Editing a minibinder against RNA polymerase subunit sigma-24

The target, sigma-24 from Alteromonadaceae or possibly one domain of it: MFRQYRQTGDTAALSALYDQHSNNLYYYLLVMSDPITAADVTQKVWLKIIESCHDYQDKGRFQAWLFTIGHRMLIDEFRANKRWQADTDPDTLGAPLLTNIDTSDFHQLLKQLPFAQREAFSLQQEGFSLQDIATICSVPVETVKTRLRYARNTLRKHWKES

The starting binder, 81 residues long: MLIRELLRIVRRMLEGEIDVFSALGKAVLIEDEAEESGDEAAREAARLILEFYRKNKNPADNREELRELYRKIEEIAERAQ

Backbone model:
């Protein structure tokens, strides 16, 4: 599909890629940030794909490439807003209280995890292998395993109460 | 039983009561717990749910496959009794 768009300028092929992947990318970015940042970074990612389509070598890994771009852009956004990250969490204090995991937005539960653990679990949820997660996050696979263990332990505690 | 929680997750997906992202997050947690406890039926069922998502990124377009997934998990649960 992306290859077809590159070769023909076929807007139907681009639209199909967007429909297939954009929601998953947006939800990942939302878990890692806030609605405004997630929407902004999602838009920037798709603009970069459109502008850079001839630079991409199709290795059969379009989704991993998409999330690598999204991850890098999100990190760059956090660096530009370093003061914001250090002292202020997203507006979780203004949100409705979560009652339990079955009736609440699981995304809000994920947001309570430390960034590295949240990042690893969210990527696993998207179906990425341990090796893909390690590549996207630029860490060793053993680090990914450790992050996932801690994330699951925390999430299980909240899930068991439901 | 873990496998009954998985059936509930798929039922809620069929009824539009839980989004796919949240359902898959819960399935990952259940797969891990099933592996640790040696619950092979629950581990198999959780893996089917995860493979469904990875194959069918838009469940609304694949409702028949989601119903078939539910039936498969019911069969696994019955054999495990």
């Amino acid at each position: 599909m992306f290859r077809q768009y590159r070769q023909t300028g076929d807007t139907a092929a681009l639209s199909a890629l967007y429909d297939q992947h954009s929601n998953n990318l947006y939800y990942y970015l939302l878990v890692m940030s806030d609605p405004i940042t997630a929407a902004d970074v999602t838009q920037k990612v798709w603009l970069k794909i459109i502008e850079s389509c001839h630079d991409y070598q199709d290795k059969g890994r379009f989704q991993a490439w998409l999330f690598t771009i999204g991850h890098r852009m999100l990190i760059d956004e956090f660096r530009a807003n370093k003061r914001w990250q250090a002292d202020t969490d997203p507006d979780t204090l203004g949100a409705p209280l979560l009652t339990n995991i079955d009736t609440s937005d699981f995304h809000q539960l994920l947001k309570q995890l430390p960034f590295a653990q949240r990042e690893a679990f969210s990527l696993q949820q998207e179906g990425f292998s341990l090796q893909d997660i390690a590549t996207i996050c630029s860490v060793p696979v053993e680090t990914v395993k450790t992050r996932l263990r801690y994330a699951r332990n925390t999430l299980r505690k909240h899930w068991k109460e439901s | 039983m873990l496998i009954r929680e998985l059936l509930r997750i798929v039922r809620r997906m069929l009824e539009g009561e839980i989004d796919v992202f949240s359902a898959l997050g819960k399935a990952v947690l259940i797969e891990d717990e099933a592996e640790e406890s040696g619950d092979e039926a629950a581990r198999e069922a959780a893996r089917l749910i995860l493979e469904f998502y990875r194959k069918n990124k838009n469940p609304a377009d694949n409702r028949e496959e989601l119903r078939e997934l539910y039936r498969k998990i019911e069969e696994i649960a019955e054999r495990a009794q």

The site is mostly helical. The target offers a hydrophobic patch around Phe106, Phe121, Leu155 and Trp159, flanked by the positive charges of Arg152 and Arg156, and a polar area around Asn24, Gln124, Gln125 and Glu126. The binder meets it mainly with its second helix. All structures here are computed, and every change in binding is a model's estimate for the interface, with nothing measured. Each candidate is built on, and compared with, the best design so far, called the template.

1. What happens when the binder takes Leu2Thr/Phe21Tyr/Lys26Phe/Leu29Tyr? Predicted affinity is far lower, and the candidate cannot be placed reliably on the target. In the template, Phe21 rests against the target's Val31, His107, Leu110 and Gln125, Lys26 against Trp159, and Leu29 against Phe106, Phe121, Arg152 and Leu155. Residue 2 has no lasting contact. Larger rings may crowd the interface, but no single edit can be blamed.

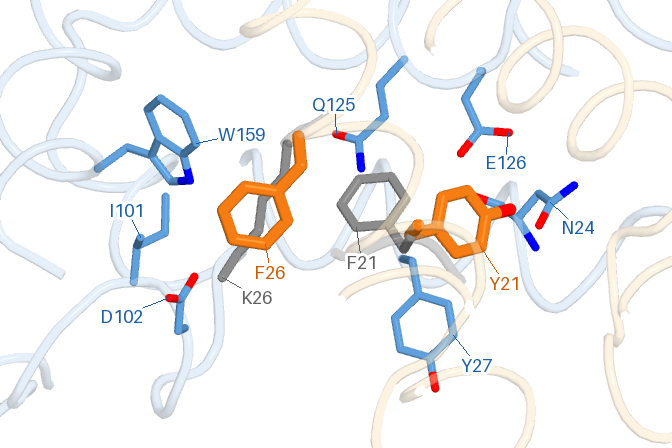
Phe21Tyr/Lys26Phe laid onto the template's pose near Tyr27, Gln125 and Trp159, with old side chains gray, new ones orange and target residues blue. Only one of the repeated predictions is pictured each time, with dashes for its possible hydrogen bonds; the text counts only contacts that most of the models share.

2. How does Ser22Val/Glu36Gln fare? The modelled interaction gets much weaker, again without a dependable pose. The binder's Ser22 only grazes the target's Asp105, Phe106 and His107, while Glu36 forms a salt bridge with Arg156. Glutamine keeps the shape of glutamate but lacks its charge, a plausible cost, though valine may also contribute.

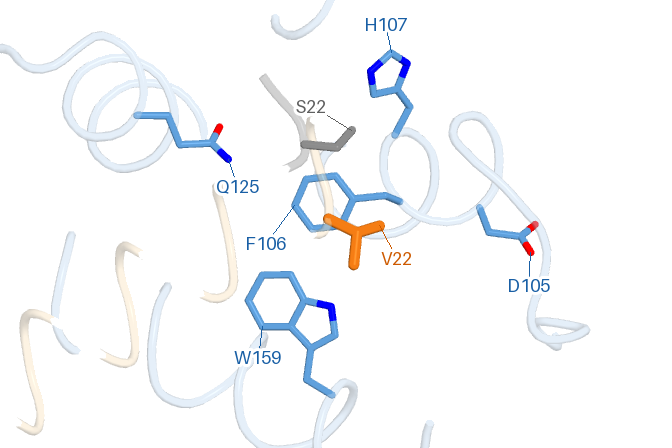
Ser22Val beside the target's Asp105, Phe106 and His107.

3. What does Phe21Gln/Lys26Tyr/Arg54Asp/Lys57His do? It is expected to reduce affinity. Gln21 keeps a backbone hydrogen bond to the target's Gln125 but loses the ring's packing, and Tyr26 lies against Phe106 instead of Trp159. Asp54 gives up the contact with Gly127, and His57 loses even the faint contacts of lysine. A new salt bridge from the binder's Glu33 to Arg156 apparently cannot compensate.

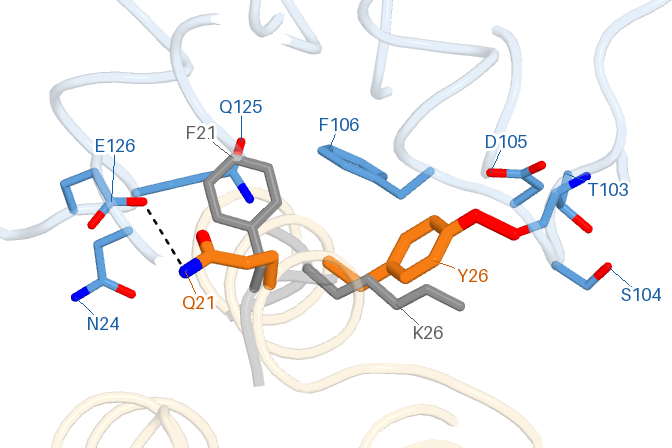
Phe21Gln/Lys26Tyr with the target's Phe106, Gln125 and Glu126.

4. And Val28Thr/Tyr53Arg? Predicted affinity is about the same, so the template stays. On the binder's second helix, residue 28 trades packing against the target's Phe121 for a hydrogen bond to Gln125, which threonine's hydroxyl makes possible. On the third, Arg53 only brushes Asn24, to which tyrosine was hydrogen bonded. Gains and losses may simply cancel.

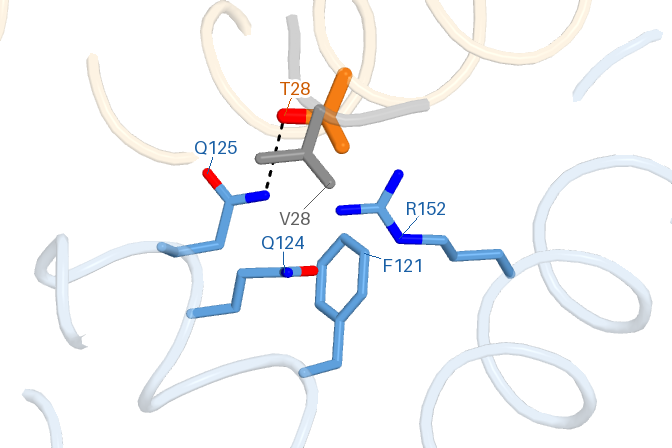
Val28Thr near the target's Phe121, Gln124 and Gln125.

5. What comes of Lys57Arg/Asn58Arg, in a binder loop? The modelled interaction gets stronger, and this candidate becomes the template. Where lysine hardly reached the target, Arg57 lies against Asn24, hydrogen bonds to it and forms a salt bridge with Glu126. Arginine's broad, charged tip suits a neighboring amide and acid. Residue 58 has no lasting contact before or after, so Arg57 is the likelier cause, although the pair is not separated.

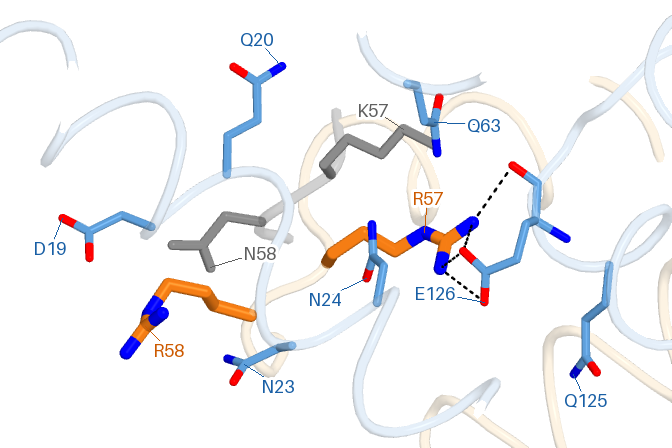
Lys57Arg/Asn58Arg with the target's Asn23, Asn24 and Glu126.

6. What follows from Ile30Met/Arg57Lys? Predicted affinity is lower. Met30, on the binder's second helix, loses isoleucine's contact with the target's Trp159. The restored Lys57 keeps the bonds to Asn24 and Glu126 and also touches Tyr27. The visible loss is therefore at position 30, and this candidate cannot establish that arginine beats lysine at 57.

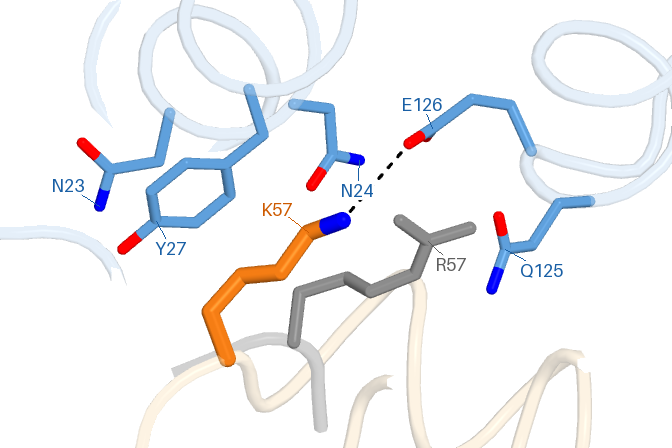
Arg57Lys beside the target's Asn24, Tyr27 and Glu126.

7. How about Ile30Arg/Glu36Tyr? This pair is expected to reduce affinity sharply. The binder shifts, Arg30 has no hold on the target's Trp159, and Tyr36 cannot keep the salt bridge to Arg156. Adding a positive charge and removing a negative one probably suits this arginine-bearing part of the target poorly.

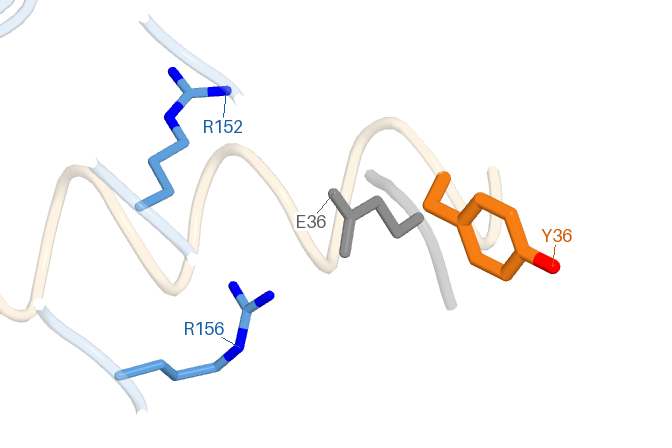
Glu36Tyr with the target's Arg152 and Arg156.

8. Does Ile9Tyr/Arg54Gln change matters? The modelled interaction is essentially unchanged, and neither edit is kept. The pose moves, and Tyr9 on the binder's first helix gains a hydrogen bond to the target's Glu161. Gln54 exchanges arginine's hydrogen bond to the Gln124 backbone for one to Gln63. The binder's Ile30 and Glu36 lose their partners, but Arg12 pairs with Glu161 and Asp32 with Arg156, perhaps evening the balance.

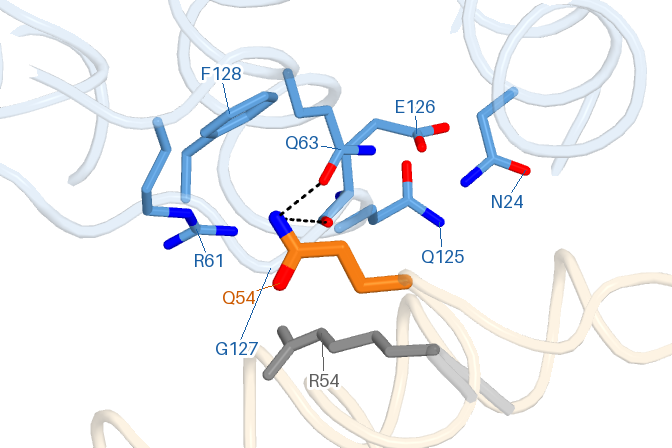
Arg54Gln among the target's Gln63, Glu126 and Gly127.

9. What is the effect of Gly25Trp/Arg54Phe? Predicted affinity is much lower, and no convincing pose emerges. The binder's Gly25 lies just within reach of the target's Phe106, Phe121 and Gln125, where tryptophan may find no room. Phenylalanine at 54 also has no side-chain donor for the Gln124 backbone. Either could be responsible.

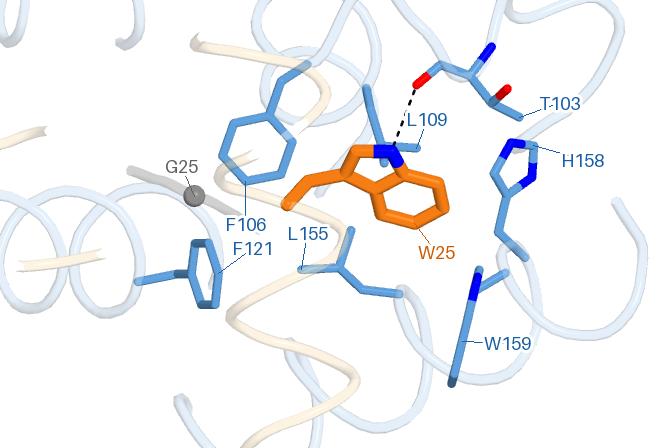
Gly25Trp near the target's Phe106, Phe121 and Trp159.

10. Where does Phe21Glu/Lys26Leu lead? It is expected to enhance affinity, and both edits enter the template. The pose shifts, with Glu21 resting against the target's Tyr27 in place of phenylalanine's broad contacts. Leu26 touches Phe106 as well as Trp159, which lysine already reached, and Leu29 also lies against Phe106. A nonpolar side chain between aromatic rings is a plausible gain, though the two edits share the result.

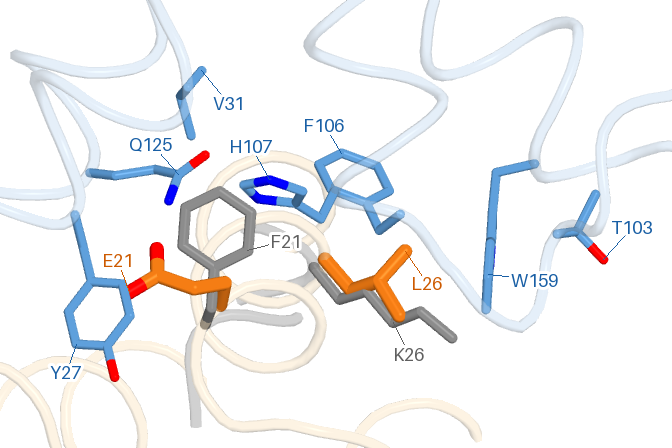
Phe21Glu/Lys26Leu with the target's Tyr27, Phe106 and Trp159.

11. What of Glu21Lys/Leu29Tyr? The modelled interaction becomes far weaker. Lys21 stays against the target's Tyr27 and adds a salt bridge to Glu126 and a backbone hydrogen bond to Gln125. Tyr29, however, leaves Phe106 and Phe121 and reaches toward Arg156 and Trp159, while the binder's Arg54 loses its bond to the Gln125 backbone. The ring seems a poor fit for leucine's place.

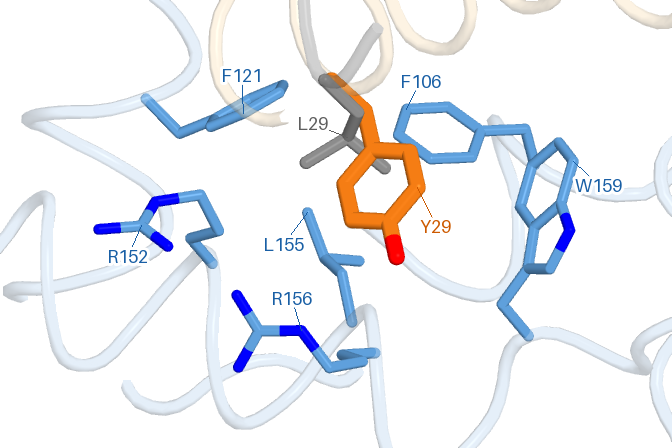
Leu29Tyr among the target's Phe106, Phe121, Leu155 and Trp159.

12. What happens with Leu24Val/Arg54Gln? Predicted affinity is far lower. The binder's Val24 sits closer against the target's Gln125, but Val28 loses contact with it. Arg54 was hydrogen bonded to the Gln124 and Gln125 backbone and lay along Glu126 and Gly127, whereas the shorter Gln54 merely skims Gly127. The same edit was tolerated in candidate 8, so its cost may depend on the pose or the accompanying edit.

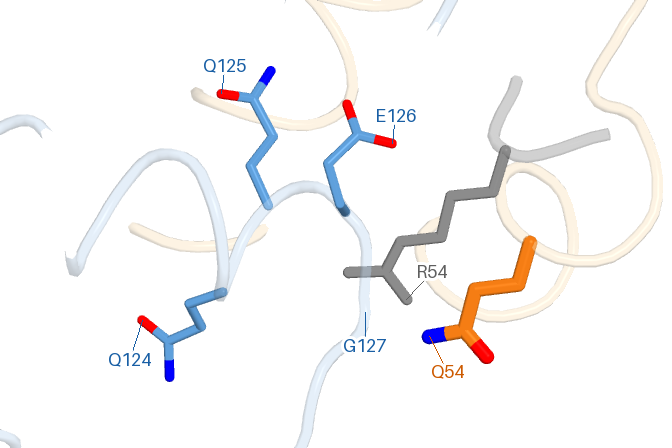
Arg54Gln beside the target's Gln124, Gln125, Glu126 and Gly127.

13. How does the binder respond to Leu29Phe/Arg54Ser? A large drop in affinity is expected. Like tyrosine, Phe29 abandons the target's Phe106 and Phe121 for Arg156 and Trp159, which suggests that being hydrophobic is not enough here without the matching shape. Ser54 loses all of arginine's steady contacts, so two parts of the interface suffer together.

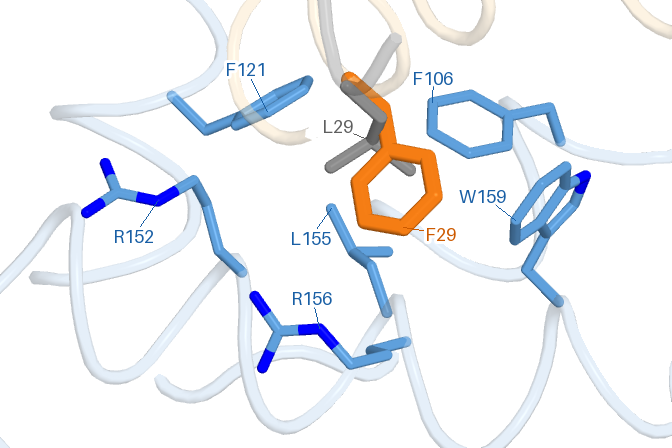
Leu29Phe with the target's Phe106, Phe121, Arg156 and Trp159.

14. What does Leu29Thr/Glu33Asp/Glu36Gly/Arg54Asn bring? The modelled interaction weakens greatly, and the binder has no reliable placement. Every edit shortens a contacting side chain: Leu29 in the target's hydrophobic patch, Glu33 paired with Lys160, Glu36 paired with Arg156, and Arg54 at the Gln124 and Gln125 backbone. Lost reach is a reasonable inference, but the shares are unknown.

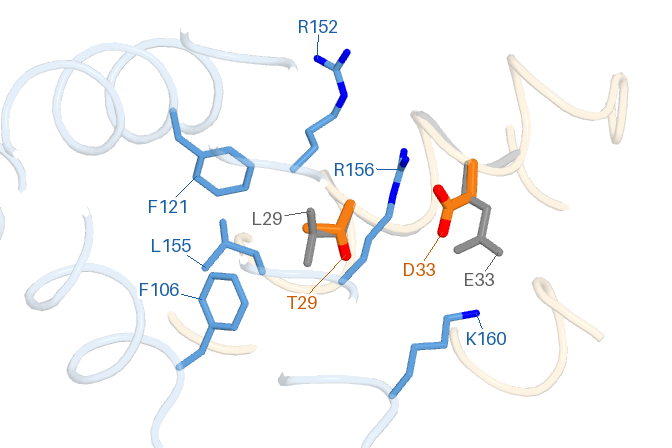
Leu29Thr/Glu33Asp laid onto the template's pose near the target's Phe121, Leu155 and Lys160.

15. And Glu21Asp/Leu29Tyr? Predicted affinity is again much lower, with no trustworthy pose. Aspartate shortens the binder side chain that meets the target's Tyr27, and tyrosine replaces the leucine against Phe106 and Phe121. Tyr29 has now accompanied a large loss with three different residues at 21, which makes it the main suspect.

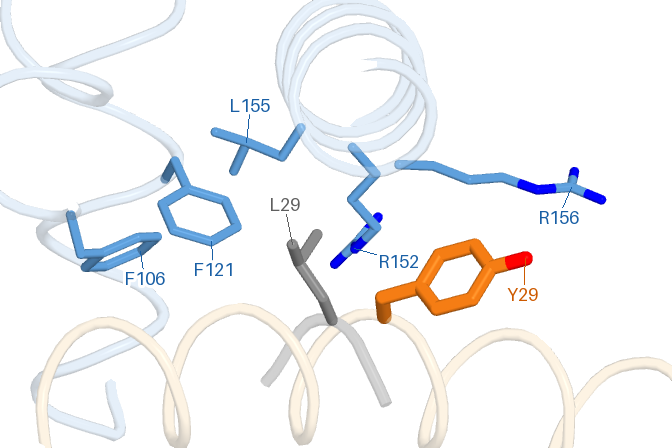
Leu29Tyr near the target's Phe106, Phe121 and Leu155.

16. What results from Glu5Arg/Met13Val/Ile18Met/Ser22Thr? Predicted affinity is higher, and all four edits pass into the template. On the binder's first helix, Glu5 had no steady partner in the current pose, whereas Arg5 forms a salt bridge with the target's Glu161. Thr22 replaces serine's hydrogen bond to the Phe106 backbone with packing on that residue, perhaps through its extra methyl group. Residues 13 and 18 stay clear of the target, so 5 and 22 are the likelier contributors.

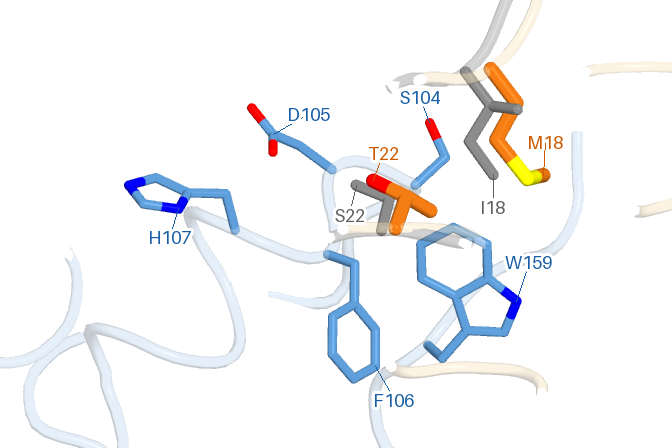
Ser22Thr/Ile18Met with the target's Asp105, Phe106 and His107.

17. What does Glu21Pro/Leu29Ile/Glu33Ala/Arg57His do? It is expected to reduce affinity greatly. Pro21 still meets the target's Tyr27, and residue 33 only grazes Arg156 either way. Ile29, branched nearer the backbone than leucine, loses Phe121 and Arg152. His57 keeps the hydrogen bond to Asn24 but, being mostly uncharged, loses the salt bridge to Glu126. These losses plausibly outweigh removing Glu21's negative charge from beside Glu126.

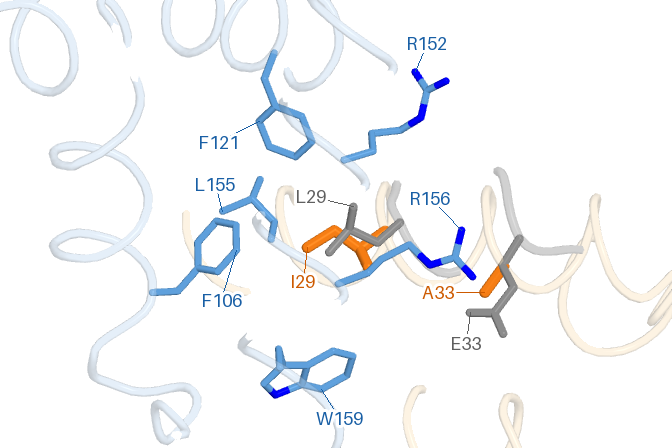
Leu29Ile/Glu33Ala with the target's Phe106, Phe121, Arg152 and Arg156.

The best design overall is candidate 16, which carries Glu5Arg/Met13Val/Ile18Met/Phe21Glu/Ser22Thr/Lys26Leu/Lys57Arg/Asn58Arg. Its interface is modelled with confidence, and its predicted affinity is far higher than that of the starting binder.

Its sequence: MLIRRLLRIVRRVLEGEMDVETALGLAVLIEDEAEESGDEAAREAARLILEFYRKNRRPADNREELRELYRKIEEIAERAQ

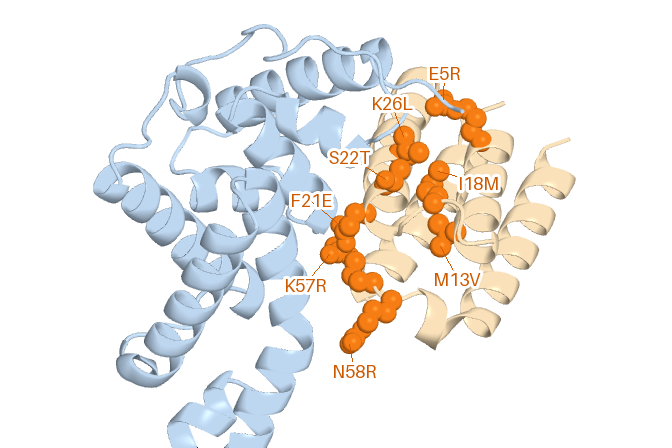
The whole final complex, with the target pale blue, the binder pale orange and side chains that differ from the start as orange spheres.

What, then, does this target want? The predictions favor a compact, largely nonpolar face on the binder's second helix: Leu29 against the target's Phe106, Phe121 and Leu155, Leu26 between Phe106 and Trp159, Thr22 on Phe106, and Val28 by Phe121. Position 21 can do without an aromatic ring.

Around that core they favor complementary charges. The binder's acidic Asp32 and Glu36 face the target's Arg152 and Arg156, Arg5 pairs with Glu161, and a positive side chain at 57 links Asn24 and Glu126. At 54, the length and hydrogen bond donors of arginine suit the backbone of Gln124 and Gln125.

The predictions argue against replacing Leu29, whether with a ring, threonine or isoleucine, and against removing the acid at 36, shortening Arg54 in the final pose, putting bulk at Gly25, or swapping Ile30 for methionine or arginine. Every candidate combines edits, so these preferences remain inferences, and the best supported is to keep leucine at 29.